Edits to an antibody Fv against a DUF4926 domain-containing protein

The starting design was an antibody Fv modelled against a DUF4926 domain-containing protein from Oxalobacteraceae. All structures and binding effects described here were computed, not measured in a laboratory.

Target: MKFEQYDVVRLKGLHMQVRDHADEFNLRLPVAGDVATIVEVYSKPPGYVLECSDRTGITQWLIAFGPDDVELELVE

Starting design: VH: EVQLVQSGAEVKKPGESLRISCKGSGYPFSIYNLEWVRQMPGKGLEWMGDISPVLNETNYSPSFQGHVTISADKSISTAYLQWSSLKASDTAMYYCARFKLRVDSADEYWGQGTLVTVSS VL: DIVMTQTPLSLPVTPGEPASISCKSSQSLDFGDSDLAYLTWYLQKPGQSPQLLIYWASKRASGVPDRFSGSGSGTDFTLKISRVEAEDVGVYYCQNIKTEIKTFGQGTKLEIK

Numbering is sequential along each chain; binder residues are marked VH or VL, and unmarked residues are the target's. CDR-H3 reached from the Phe25–Leu27 loop to strand residues Glu51 and Ser53, and paired its backbone with Gly57 and Thr59. CDR-H2 formed salt bridges with Arg55, CDR-H1 rested on Tyr6 and Thr37, and the VL loops covered Leu27, Thr56 and Ile58.

Mutant 1 combined VH P28T and D104G with VL F31Y and A37R. VH Pro28 had packed against Tyr6, VH Asp104 against Phe25 and VL Phe31 against Leu27; VL Ala37 had no stable contact. The set was predicted to stabilize the complex and became the running best. VH Thr28 and VL Tyr31 added hydrogen bonds to Tyr6 and the Leu27 backbone, while VH Gly104 and VL Arg37 held no contact. VH Leu55 and Phe99 also gained packing, so no single edit could be credited.

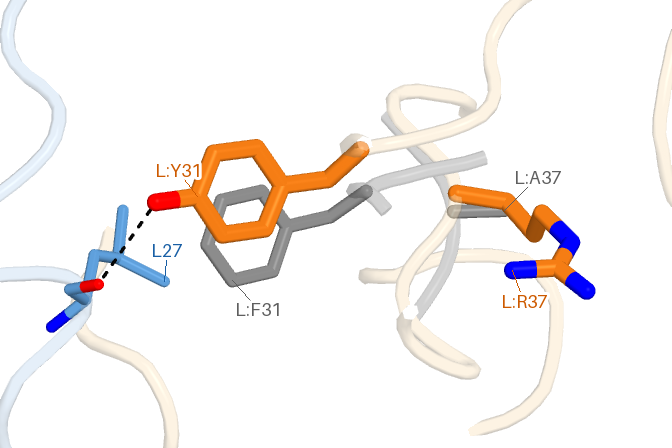
VL F31Y and A37R with target Leu27, showing old side chains in gray, new ones in orange and the target in blue. The close-ups each come from a single predicted structure, whose polar contacts are dashed; only those that persist from model to model count as bonds in the text.

Mutant 2 carried VH I31Q, S52Y and K100R with VL W56I. VH Ile31 had covered Tyr6 and Thr37, VH Ser52 grazed Arg55, VH Lys100 bonded to Glu51 and Ser53, and VL Trp56 lay against Ile58. The prediction was strong destabilization. No reliable binding arrangement emerged, leaving the cause unresolved.

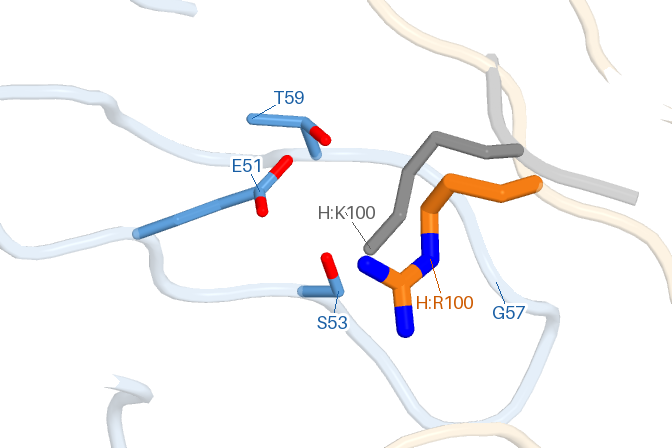
VH K100R with target Glu51, Ser53, Gly57 and Thr59.

Mutant 3, VH T58P, changed a CDR-H2 residue that only brushed Arg55. It was predicted to destabilize the complex. The proline made no lasting contact, and VH Leu55 lost its packing on Val35 and Arg55, suggesting that the rigid ring distorted the loop.

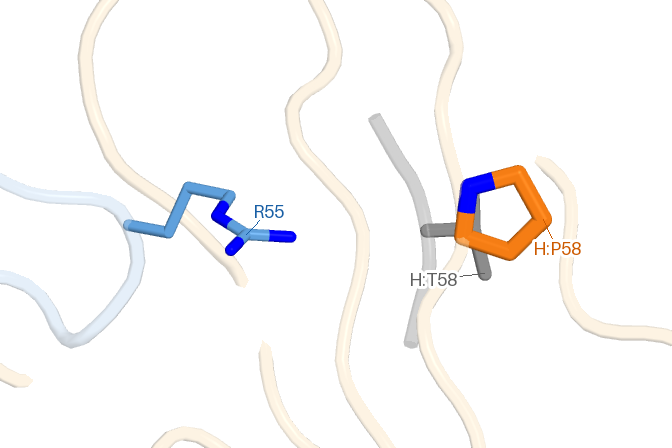
VH T58P with target Arg55.

Mutant 4, VH E108I, replaced a CDR-H3 residue with no steady target contact. It was predicted to stabilize the complex and was carried forward. The isoleucine made no contact either, so the contacts did not explain the gain.

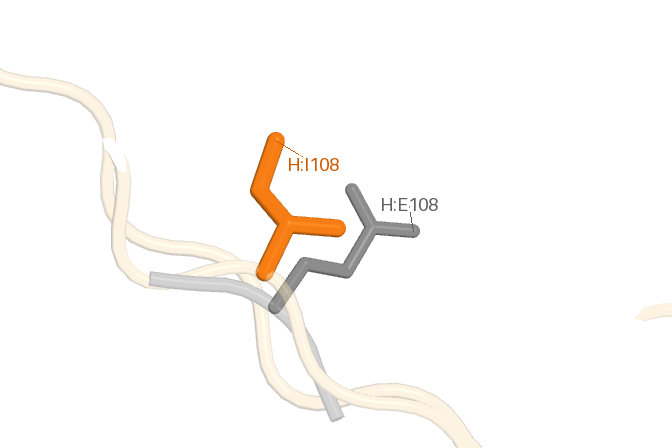
VH E108I, with no target residue close enough to draw.

Mutant 5 paired VH V54M and V103W, whose valines had packed on Val8 and on Phe25 and Leu27, respectively. Destabilization was predicted. Both larger side chains kept the same partners, so the added bulk may have fitted less well at one or both sites.

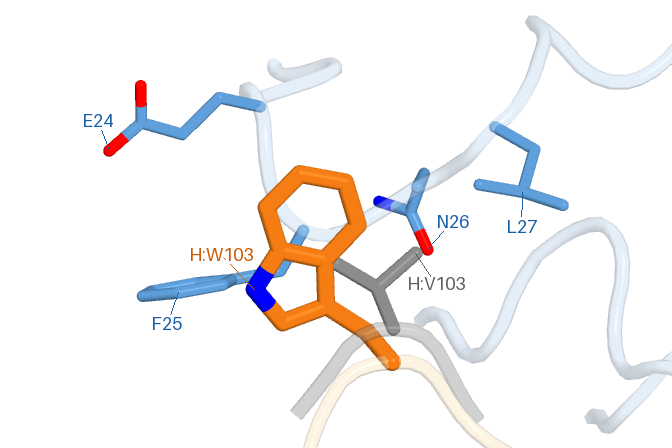
VH V103W with target Glu24 through Leu27.

Mutant 6 introduced I97Q and K102Y into CDR-L3. VL Ile97 had skimmed Ile58, while VL Lys102 packed on Thr56 and hydrogen-bonded to its backbone. The pair was predicted to destabilize the complex greatly. VL Gln97 stayed peripheral, and VL Tyr102 added a bond to Thr56, but VH Phe99 lost its packing on Thr56 and Gly57 and VH Lys100 shifted. The extra bond apparently could not offset this disturbance.

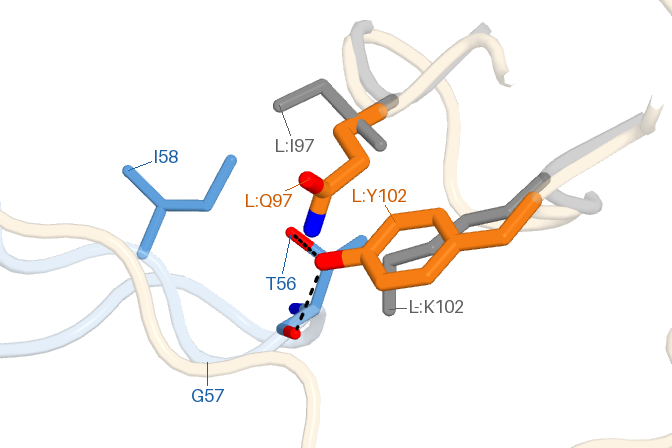
VL K102Y and I97Q with target Thr56, Gly57 and Ile58.

In mutant 7, VL Y31N and K102G replaced residues that packed against and bonded to Leu27 and Thr56, respectively. A large loss of stability was predicted. VL Asn31 scarcely reached Leu27, and VL Gly102 let go of Thr56. Either could have been responsible.

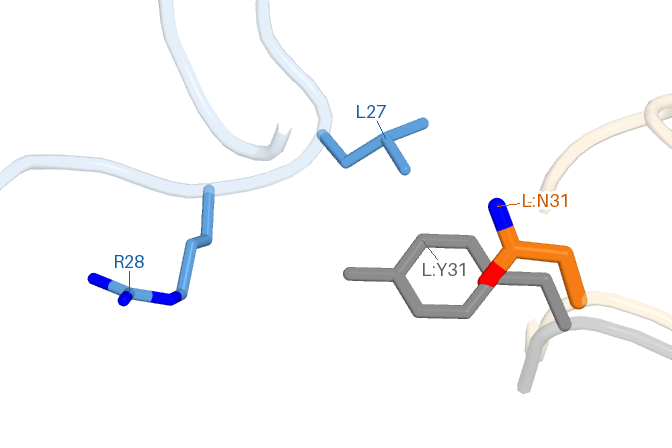
VL Y31N with target Leu27 and Arg28.

Mutant 8, VH T28A with VL Y31L, altered the hydrogen-bonding partners of Tyr6 and the Leu27 backbone. Predicted stability was essentially unchanged, and the running best stood. Both bonds disappeared while both positions kept their packing, suggesting that these bonds contributed little.

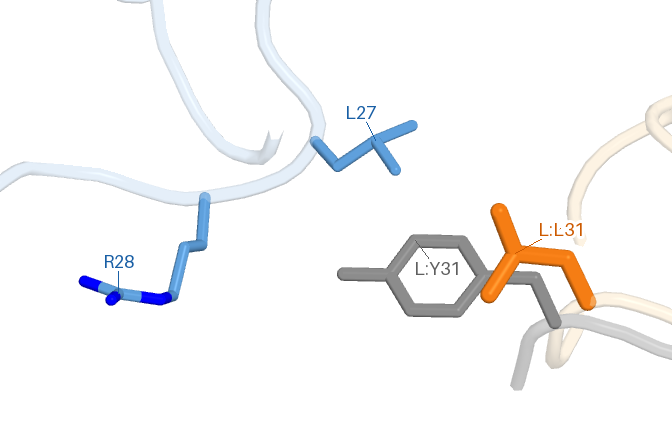
VL Y31L with target Leu27 and Arg28.

Mutant 9 combined VH D50Y, F99Q and K100Y with VL Y38F. VH Asp50 and Lys100 had formed salt bridges with Arg55 and Glu51, VH Phe99 covered Thr56 and Gly57, and VL Tyr38 met Ile58. The complex was predicted to be far less stable. The Fv could not be placed with confidence, plausibly because both charge pairs were removed.

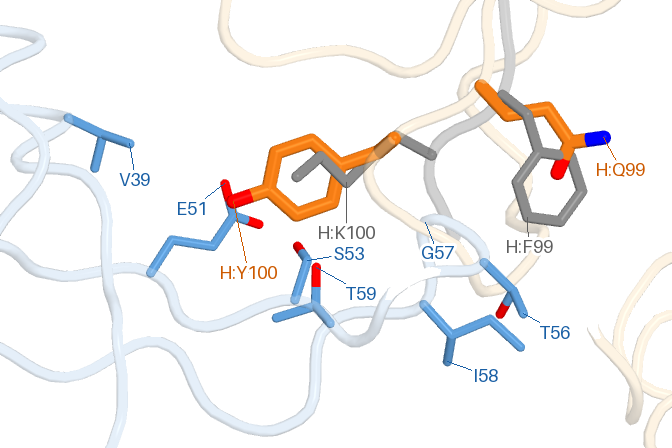
VH K100Y and F99Q, laid onto the earlier design's pose, with target residues including Glu51, Ser53 and Thr56.

Mutant 10 carried VH E35A, E57R and V103P with VL K102N. VH Glu35 had grazed Thr56, VH Glu57 paired with Arg55, VH Val103 covered Phe25 and Leu27, and VL Lys102 bonded to Thr56. These edits were predicted to destabilize the complex severely. VH Pro103 extended its packing to Glu24, but VH Arg57 put a positive charge beside Arg55 and VL Asn102 lost the backbone bond. Repulsion probably contributed.

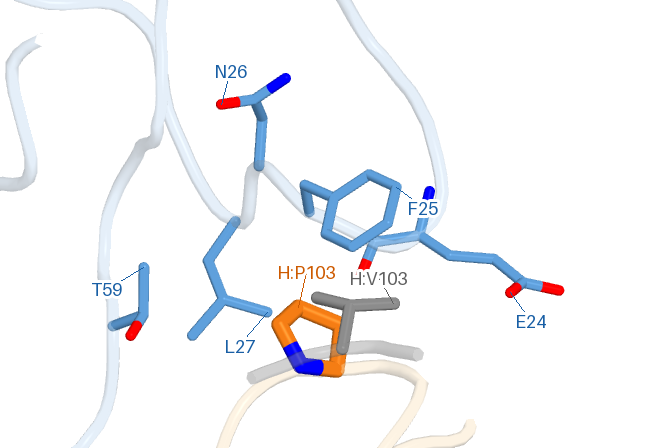
VH V103P with target Glu24 through Leu27 and Thr59.

Mutant 11 comprised VL Y31R, L36V, T99V and K102H. VL Tyr31 and Lys102 had bonded to the Leu27 and Thr56 backbones, with VL Leu36 and Thr99 lightly touching those same residues. The predicted effect was destabilizing. VL Arg31 preserved its contacts, but VL His102 lost the bond to Thr56 and VH Leu101 came off Ile58, suggesting a poorer fit around that loop.

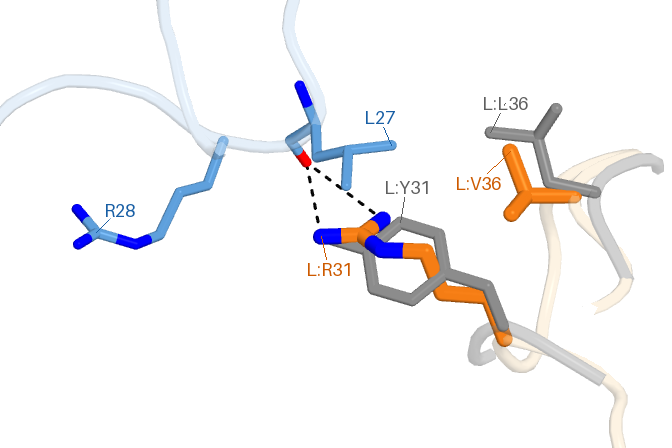
VL Y31R and L36V with target Leu27 and Arg28.

Mutant 12, VH L34M with P53L, changed CDR-H1 and CDR-H2 residues lacking stable target contacts. Predicted to stabilize the complex, it became the running best. Neither replacement engaged the target, but VH Asn33 gained a hydrogen bond to the Thr56 backbone, perhaps through a small adjustment of the loops.

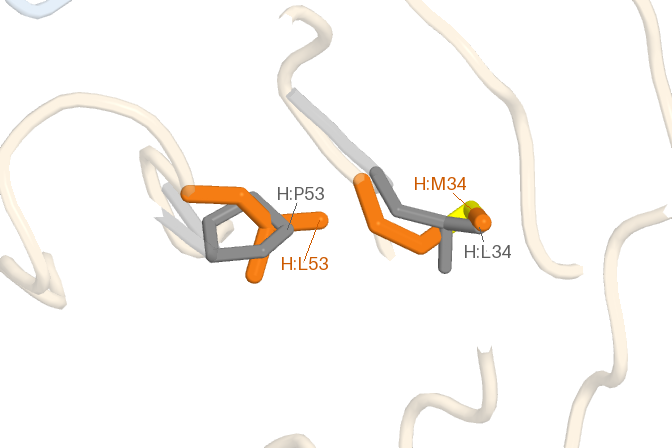
VH L34M and P53L, with no target residue close enough to draw.

Mutant 13, VL Y31D, replaced the tyrosine that packed on and bonded to Leu27. No appreciable change in stability was predicted, and the edit was not kept. The aspartate held no contact, and VL Trp56 also left Leu27. These contacts therefore appeared dispensable, pointing to VL K102G as the likelier liability in mutant 7.

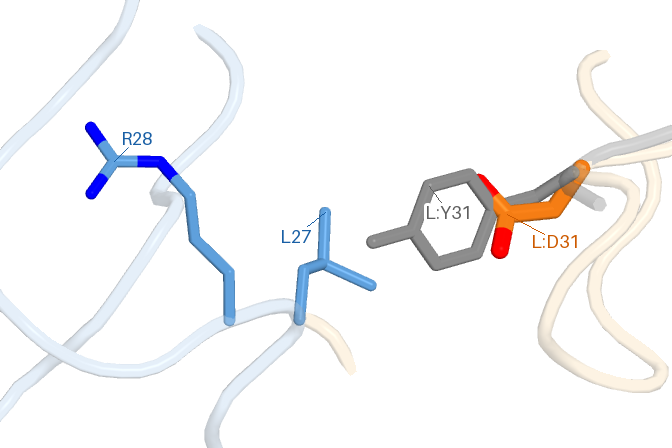
VL Y31D with target Leu27 and Arg28.

Mutant 14 combined VH E57D, T58S, F99L and V103I. VH Glu57 had paired with Arg55, VH Thr58 brushed it, VH Phe99 covered Thr56 and Gly57, and VH Val103 met Phe25 and Leu27. The set was predicted to destabilize the complex. The salt bridge survived and VH Ile103 added Asn26, but VH Leu99 made only glancing contact and VH Asn33 lost its bond to Arg55. Looser contact with this loop may have explained the decline.

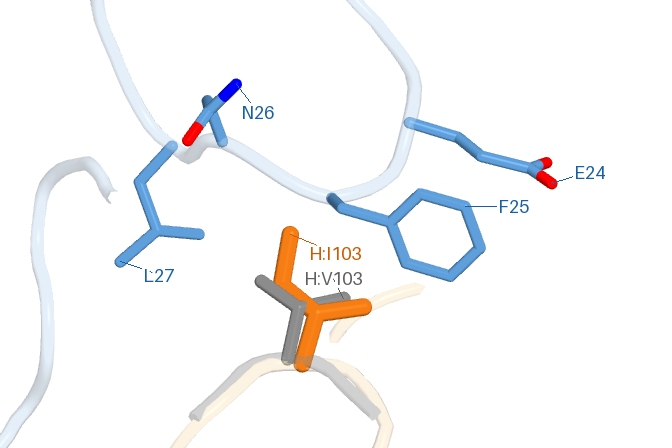
VH V103I with target Glu24 through Leu27.

Mutant 15 carried VH E57K and F99L with VL L36S and W56M. VH Glu57 had paired with Arg55, VH Phe99 covered Thr56 and Gly57, VL Leu36 grazed Leu27, and VL Trp56 spanned Leu27 and Ile58. Strong destabilization was predicted. VH Lys57 lost the salt bridge, VH Leu99 packed only on Gly57, and VL Met56 barely reached Ile58. Charge reversal and reduced aromatic packing were both plausible causes.

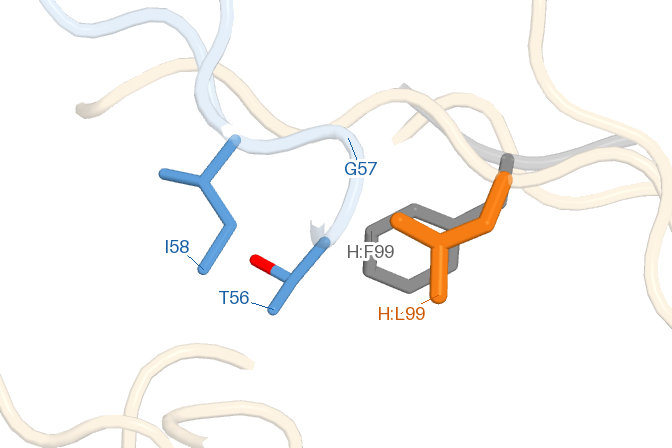
VH F99L with target Thr56, Gly57 and Ile58.

Mutant 16 introduced VH N33Y, S52A and L55E with VL Y31S. VH Asn33 had bonded to the Arg55 and Thr56 backbones, VH Ser52 skimmed Arg55, VH Leu55 packed on Val35 and Arg55, and VL Tyr31 held Leu27. Predicted stability fell sharply. VH Tyr33 packed broadly and bonded to the Asp54 backbone, but VH Glu55 and VL Ser31 disengaged, and VH Lys100 lost its bond to Ser53. The tyrosine may have crowded its neighbours, and glutamate probably suited Val35 poorly.

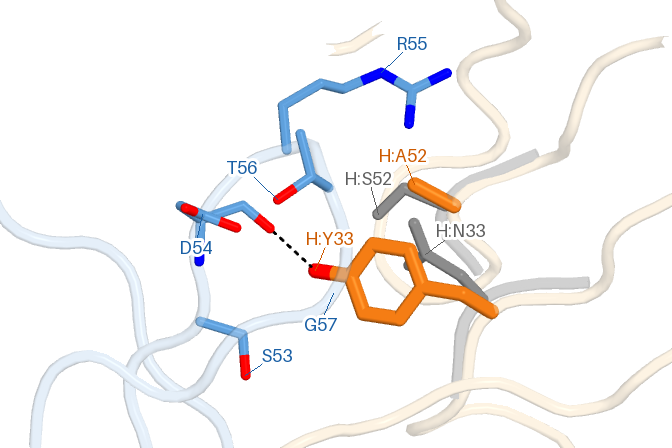
VH N33Y and S52A with target Ser53 through Gly57.

Mutant 17 paired VH S52F and L55D. VH Ser52 had lightly touched Arg55, and VH Leu55 had packed on Val35 and Arg55. The pair was predicted to destabilize the complex substantially. VH Phe52 packed on Arg55, but VH Asp55 made no steady contact and VH Asn33 and Phe99 lost their hold on Thr56. Lost nonpolar packing, added bulk or both may have been responsible.

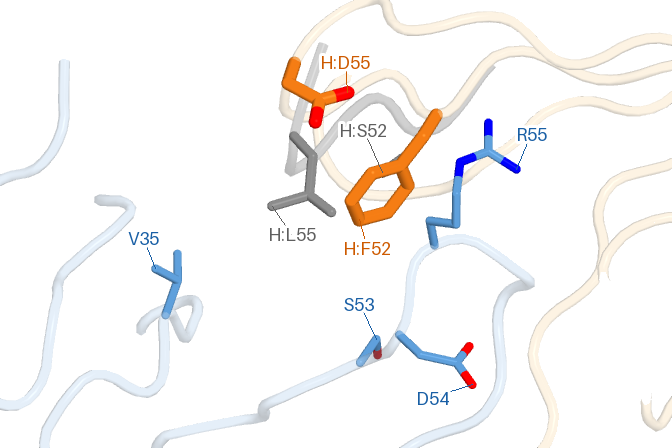
VH S52F and L55D with target Val35, Ser53, Asp54 and Arg55.

The overall best was mutant 12, carrying VH P28T, L34M, P53L, D104G and E108I with VL F31Y and A37R. Its interface was modelled with confidence, and its complex was predicted to be far more stable than the starting one.

Final design: VH: EVQLVQSGAEVKKPGESLRISCKGSGYTFSIYNMEWVRQMPGKGLEWMGDISLVLNETNYSPSFQGHVTISADKSISTAYLQWSSLKASDTAMYYCARFKLRVGSADIYWGQGTLVTVSS VL: DIVMTQTPLSLPVTPGEPASISCKSSQSLDYGDSDLRYLTWYLQKPGQSPQLLIYWASKRASGVPDRFSGSGSGTDFTLKISRVEAEDVGVYYCQNIKTEIKTFGQGTKLEIK

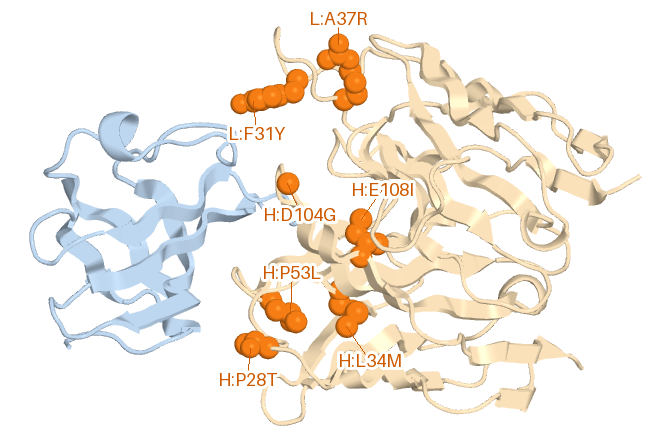
The final complex, with the target in pale blue, the binder in pale orange and side chains that differ from the start as orange spheres.

Overall, the predictions favored a close fit around the Arg55–Thr59 loop, although most positions were tested only in combination. Arg55 was best served by acidic VH Asp50 and Glu57, and Glu51 by basic VH Lys100 and Arg102. The loop backbone took hydrogen bonds from VH Asn33, VH Leu101 and VL Lys102, while aromatic VH Phe99, VL Tyr38 and VL Trp56 covered Thr56 through Ile58. Modest nonpolar side chains at VH 54, 55 and 103 suited Val8, Val35 and the Phe25–Leu27 patch. VH 28 and VL 31 tolerated change, and some predicted gains came from positions outside the contact surface. The predictions argued against positive charge at VH 57, acids at VH 55, proline at VH 58, aromatic bulk at VH 33 or 52, and replacing VH Lys100 or VL Lys102.